How does a small helical protein hold on to a surface made mostly of loops and short helices, where acids, bases and exposed backbone lie beside a few greasy side chains? Polar groups there give up water to meet a binder, and they need suitable partners in return. That is the problem posed by our target, a GerMN domain-containing protein from a Clostridiaceae bacterium.

Here is the target: MQKIDIYLLKTIKDNVCIFPVSLECLNLNEDNLQGEIIKNLGANSQNQGLFSEVPNNLKLIGSSIKGDLLTLNFDIGIDHYGGTQREYGMIKQILYSMKQINGVDRVMFLVDGEVKDLMEGTDISKPIPIPSNINDIVDI

And here is the starting design, a 75-residue minibinder: MSEVEREIRSLMDEVRDEVRASGDVSASRFKAFDIEKSRAVQEYIDARGVSDEEFKAPMRLYSRLFKELVAELRA

In silico complex, binder last:
């Protein structure tokens, strides 16, 4: 696998919309795909008029897949983040970007191995389904 | 009032002025403002090198004031 899709944001007539961007990724394999997705979401804070709310220093401690559930364990830095819509955008970007992983339909977020609410109160206490049609343009 | 609080309130005044000039009180417009202004506040706070705990209080102040401003302008 030489390319990954990441989902970035763009404001169109005062609507914030989410769009895929394909990037080349060297040495991609089944074991590093989730980490490469998170890394590239953070590294592309600006790309072709699109922007990212995923922090460029966000650290993915680990991940696992069981059935259709992807669990992502982030360090506490994911909670060093403010603004209700920015927090929501960050979560949506991560969710949409994980759909490319075969068999994954839901994402569970952990912070330092624990279930916690994020700073703006986004409820990540339960697995969150990834929308089945990620090509739809929706307001976030 | 602290320097950070003054910056937050100044950003709220900017939003109020822009909304009143445009007349656009749509939810989409306010979401775009929230993204822009909360990023600005976070960058302002982070430039001051505060701890994670010291970061949370002013960001919560921003979120409360923005919610109040939306309610004011949509009333």
């Amino acid at each position: 696998m030489q390319k990954i899709d990441i989902y970035l944001l763009k404001t169109i007539k005062d609507n914030v919309c989410i769009f895929p961007v394909s990037l080349e990724c060297l040495n991609l394999n089944e074991d590093n795909l989730q980490g490469e997705i998170i890394k590239n979401l953070g590294a592309n804070s600006q790309n072709q008029g699109l922007f990212s709310e995923v922090p460029n220093n966000l650290k993915l401690i680990g991940s696992s897949i069981k059935g259709d559930l992807l669990t992502l364990n982030f360090d506490i830095g994911i909670d060093h983040y403010g603004g209700t819509q920015r927090e929501y955008g960050m979560i949506k970007q991560i969710l949409y970007s994980m759909k490319q992983i075969n068999g994954v339909d839901r994402v569970m977020f952990l912070v330092d191995g624990e279930v916690k609410d994020l700073m703006e109160g986004t409820d990540i206490s339960k697995p969150i389904p990834i929308p089945s049609n990620i090509n739809d343009i929706v307001d976030i | 009032m602290s320097e950070v609080e003054r910056e937050i309130r100044s950003l709220m005044d900017e939003v109020r002025d822009e909304v009143r000039a445009s007349g656009d009180v749509s939810a989409s417009r306010f979401k775009a403002f929230d993204i822009e202004k909360s990023r600005a506040v976070q960058e302002y706070i982070d430039a001051r090198g505060v701890s994670d705990e010291e970061f949370k209080a002013p960001m919560r102040l921003y979120s409360r004031l923005f919610k109040e401003l939306v309610a004011e302008l949509r009333a």

The structures and effects we discuss all come from computer prediction, and real binding may differ. The binder faces the target with its second and third helices. Each mutant carries one substitution in the binder and is compared with the parent, the best design up to that point.

We begin with asparagine in place of Ser63, which is predicted to be harmless, though no improvement. Serine, on the third helix, hydrogen bonds to the target's Glu120, and asparagine does the same. Either small donor seems to serve, and the parent keeps serine.

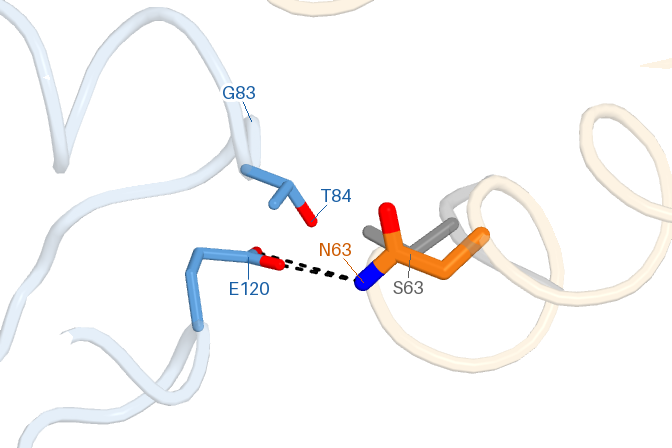
Asparagine in place of Ser63 near the target's Gly83, Thr84 and Glu120, with the old side chain gray, the new one orange and target residues blue. These views use one predicted model apiece and draw its polar contacts as dashes; a bond that most other predictions lack is treated as absent in the text.

Serine in place of Asp46, on the second helix, is computed to be very unfavorable. Aspartate hydrogen bonds to the target's His80, while the mutant cannot be placed on the target with any confidence. Serine probably lacks the reach or the charge to hold that histidine.

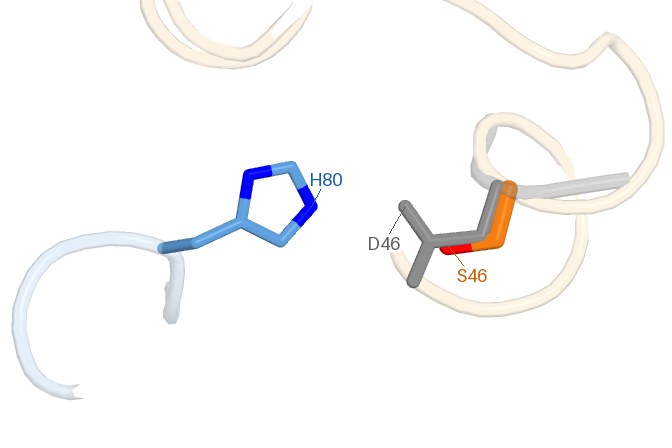
Serine in place of Asp46, laid onto the parent's pose, with the target's His80.

Further back along that helix, threonine in place of Lys31 is predicted to be helpful. Lysine rests against the target's Gln85. Threonine keeps that contact and adds Val16, perhaps because a short, branched side chain fits neatly against valine. This mutant becomes the parent.

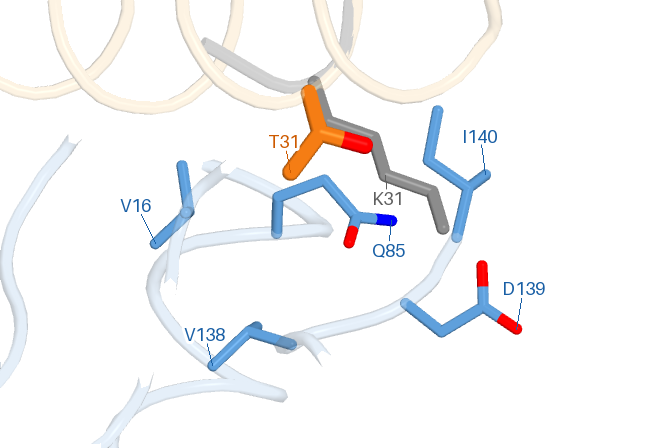
Threonine in place of Lys31, with target residues including Val16 and Gln85.

A turn away, glycine in place of Ile35 is predicted to be very harmful. In the parent, isoleucine nestles among the target's Val16, Phe51, Gln85 and Arg86. With glycine, no reliable binding arrangement emerges. The likely cost is lost nonpolar packing, and glycine may also loosen the helix.

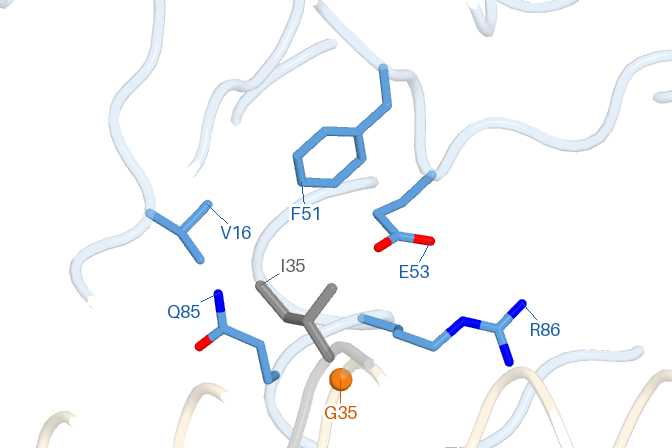
Glycine in place of Ile35, with the target's Val16, Phe51, Glu53, Gln85 and Arg86.

What about phenylalanine in place of Thr31? It is computed to be unfavorable. The ring keeps threonine's contacts with the target's Val16 and Gln85 and extends to Tyr88 and Ile140. Touching more is evidently not enough, and the contacts alone do not explain the loss.

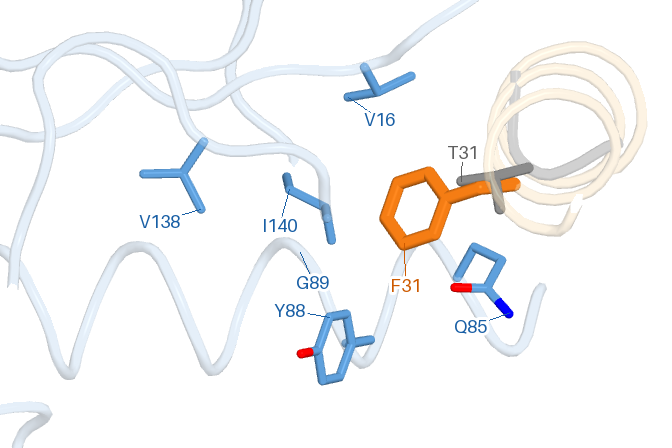
Phenylalanine in place of Thr31, with target residues including Val16, Gln85, Tyr88 and Ile140.

On the third helix, tryptophan in place of Phe55 is predicted to be harmful. Phenylalanine lies against the target's His80 and Tyr81. Tryptophan retains both, reaches Met119 and hydrogen bonds to His80. However, the binder's Asp52 loses its own bond to His80, and Thr31 leaves the target's Val16. The larger ring may be shifting the binder's seat.

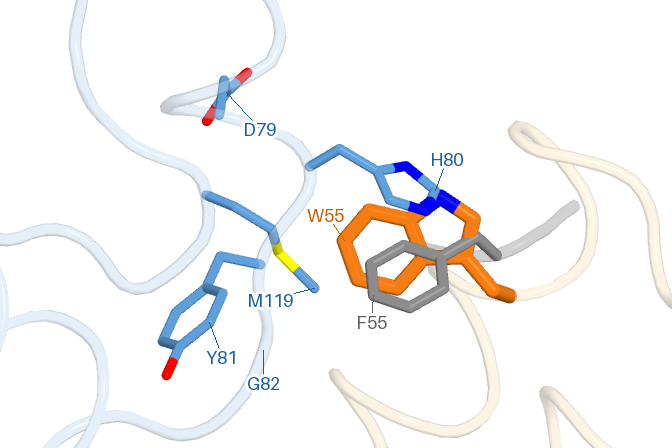
Tryptophan in place of Phe55, with target residues including His80, Tyr81 and Met119.

The mutant with arginine in place of Thr31 is computed to be unfavorable. It still touches the target's Gln85 but trades Val16 for Ile140. Since lysine, phenylalanine and arginine all trail threonine, I infer that this position prefers a compact side chain.

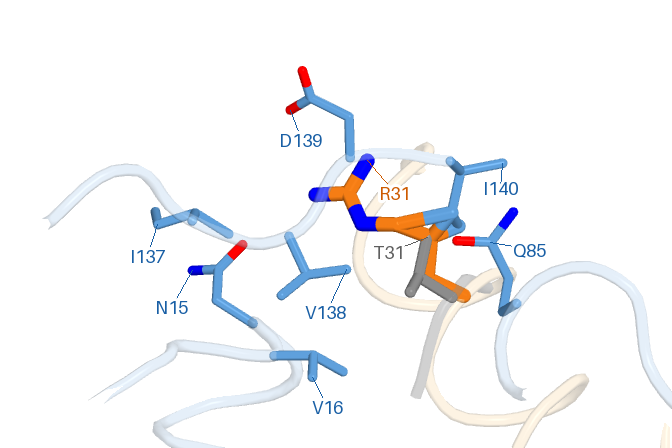
Arginine in place of Thr31, with target residues including Val16, Gln85 and Ile140.

For histidine in place of Phe55, the prediction is harmful. Histidine keeps the packing against the target's His80 and Tyr81, adds Met119, and hydrogen bonds to His80 and the Tyr81 backbone. Those bonds may not repay the cost of taking a polar ring out of water.

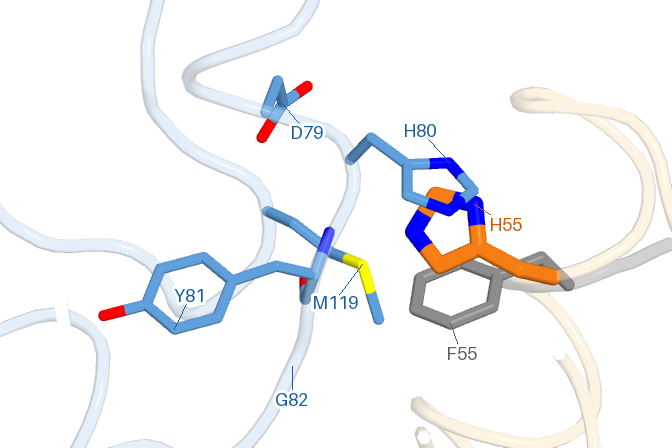
Histidine in place of Phe55, with target residues including His80, Tyr81 and Met119.

Phenylalanine in place of Ser38, on the second helix, is computed to be highly unfavorable. Serine only grazes the target's Gly82, Gly83 and Arg86, and the mutant yields no trustworthy complex. A light contact need not mean spare room: the helix probably passes too close to the glycine loop to admit a ring.

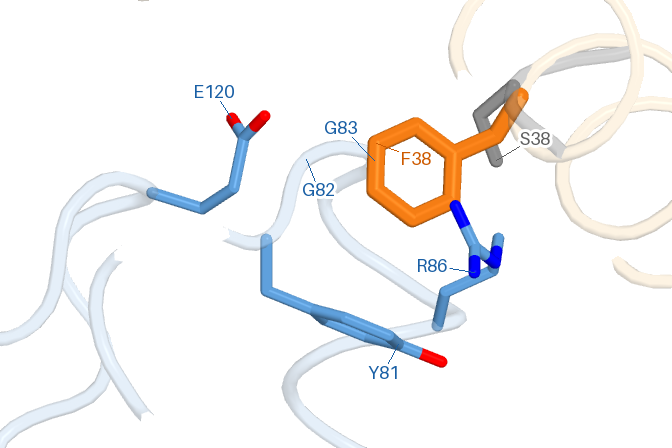
Phenylalanine in place of Ser38, laid onto the parent's pose, with target residues including Gly82, Gly83 and Arg86.

On the same helix, arginine in place of Ala32 is predicted to be helpful. Alanine just brushes the target's Thr11 and Val16. Arginine lies along Asp14, forms a salt bridge with it and hydrogen bonds to its backbone, a natural match for an acidic loop.

Elsewhere, the binder's Asp34 and Ser38 gain bonds to the backbone of the target's Thr84 and Gly82, respectively. Thr31 loses the target's Val16, Ile35 loses Phe51, and Gln42 loses its bond to Gly82. The new charge pair plausibly outweighs these losses, and the mutant becomes the parent.

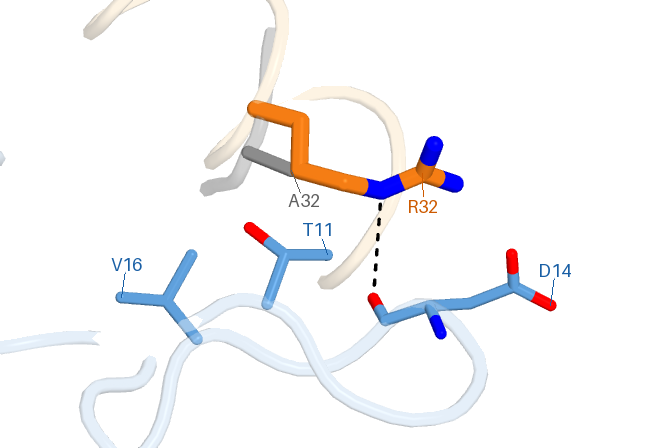
Arginine in place of Ala32, with the target's Thr11, Asp14 and Val16.

Histidine in place of Met59, on the third helix, is computed to be unfavorable. Methionine touches the target's Gly82 and Met119, whereas histidine keeps Gly82 and exchanges Met119 for Tyr81. A flexible, nonpolar chain probably suits the target's methionine better than a rigid, polar ring does.

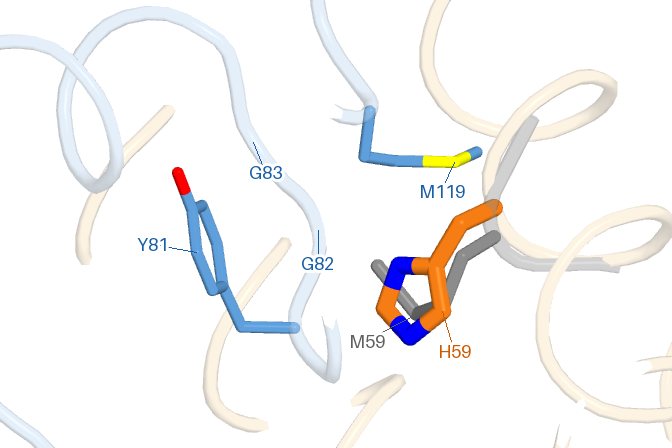
Histidine in place of Met59, with the target's Tyr81, Gly82, Gly83 and Met119.

We return to histidine in place of Phe55, now in the parent carrying Arg32, and it is again predicted to be harmful. It bonds to the target's His80 and the Tyr81 backbone, but phenylalanine's packing against Tyr81 gives way to contact with Met119. The binder's Asp52 also settles against His80. In both backgrounds, added hydrogen bonds seem a poor trade for a nonpolar ring.

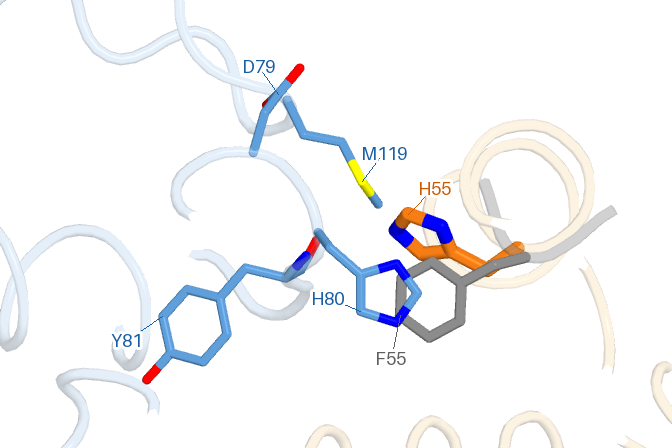
Histidine in place of Phe55 in the Arg32 parent, with the target's Asp79, His80, Tyr81 and Met119.

Also on the third helix, tryptophan in place of Tyr62 is computed to be favorable. Tyrosine skims the target's Gly83, and tryptophan makes no consistent contact with the target. Meanwhile the binder's Thr31 regains the target's Val16, and Ser38 exchanges its bond to Gly82 for packing against Arg86. Direct contacts do not explain the gain, though tryptophan might alter how the binder's helices sit together. We carry it forward in the new parent.

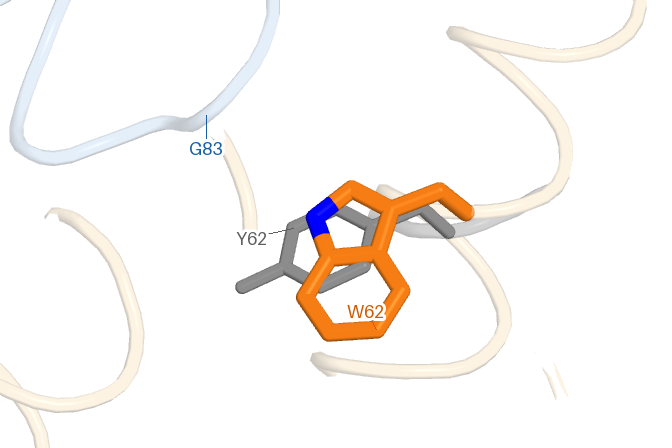
Tryptophan in place of Tyr62, with the target's Gly83.

Threonine in place of Phe55 is predicted to be severely harmful. The packing against the target's His80 and Tyr81 disappears, with nothing lasting to replace it. Contacts also shift far away: the binder's Ser28 bonds to the target's Asn15, and Arg29 pairs with Asp14, but the binder's Asp24 nears that same acid. Thr31, Arg32 and Asp34 of the binder each lose a contact. Other rings cost less than threonine does, which suggests that position 55 needs a broad, flat face.

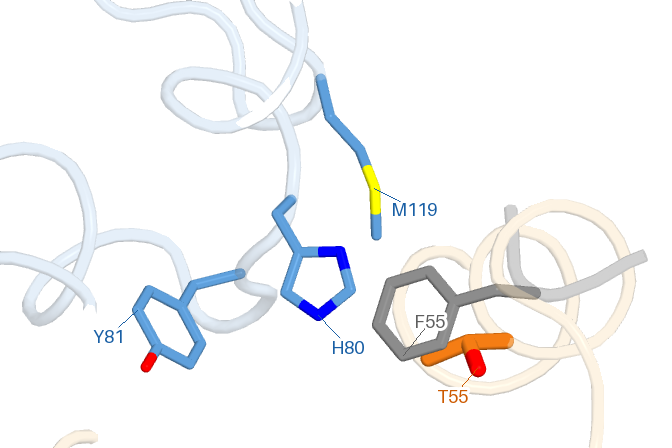
Threonine in place of Phe55, with the target's His80, Tyr81 and Met119.

With glutamate in place of Gln42, on the second helix, the computed effect is very unfavorable. Glutamine touches the target's Tyr81 and hydrogen bonds to Arg86 and the His80 backbone. Glutamate keeps Tyr81 and forms a salt bridge with Arg86, but the backbone bond is gone. The binder's Ser38 also swings from Arg86 back to Gly82. An amide can both donate and accept hydrogen bonds, while a carboxylate only accepts, so the missing donor is the likely problem.

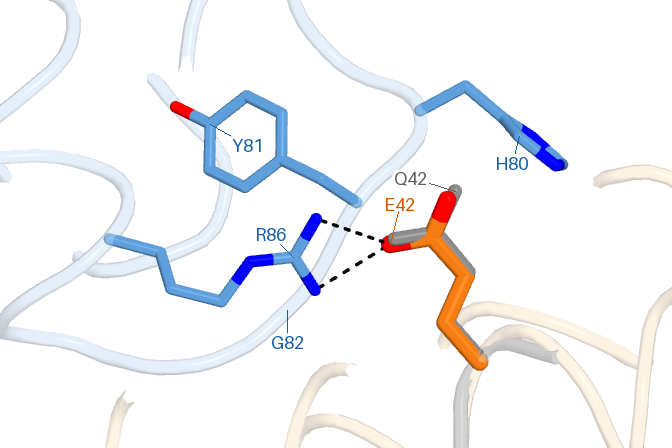
Glutamate in place of Gln42, with the target's His80, Tyr81, Gly82 and Arg86.

Near the start of that helix, valine in place of Ser28 is predicted to be harmful. Serine hardly meets the target's Asp14 and Asn15, and valine presses against both. The binder's Gln42, Phe55 and Lys56 gain contacts, but Arg32 loses its bond to the target's Asp14 backbone, Thr31 loses Val16, and Asp34 loses Gly83. A greasy branch against this polar loop may disturb its neighbors, and the parent stands.

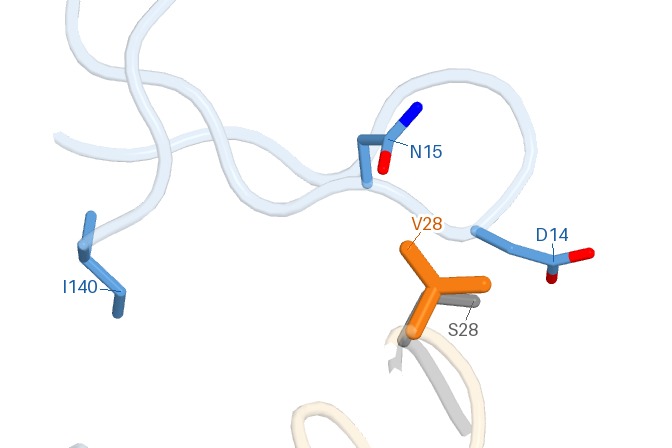
Valine in place of Ser28, with the target's Asp14, Asn15 and Ile140.

The best design overall therefore carries Thr31, Arg32 and Trp62. It is computed to be far more favorable than the start, with a confidently modelled interface.

Its sequence is: MSEVEREIRSLMDEVRDEVRASGDVSASRFTRFDIEKSRAVQEYIDARGVSDEEFKAPMRLWSRLFKELVAELRA

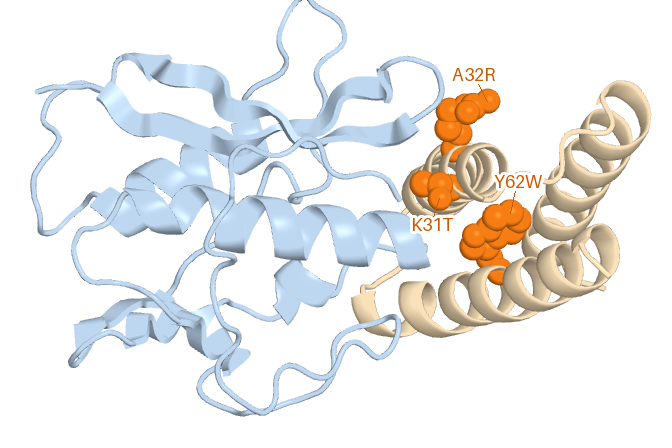
The whole final complex, with the target pale blue, the binder pale orange and the side chains that differ from the start as orange spheres.

So what does this target want? The predictions favor nonpolar packing from the binder's Ile35 against the target's Val16, Gln85 and Arg86, from Phe55 against His80 and Tyr81, and from Met59 against Met119. Around these, they favor well-matched polar groups: an amide at binder position 42 for the target's His80 backbone and Arg86, aspartate at 46 for His80, arginine at 32 for Asp14, and a small donor at 63 for Glu120. The binder's Asp34, Arg39, Asp52, Lys56 and Lys67 add polar contacts, though no mutant tests them.

The predictions also favor compact side chains at binder positions 31 and 38, serine over valine at 28, and tryptophan at 62, apparently for indirect reasons. They argue against stripping the side chain from 35, shortening 46, putting an acid at 42 or a polar ring at 59, and replacing Phe55 with something larger, smaller or more polar.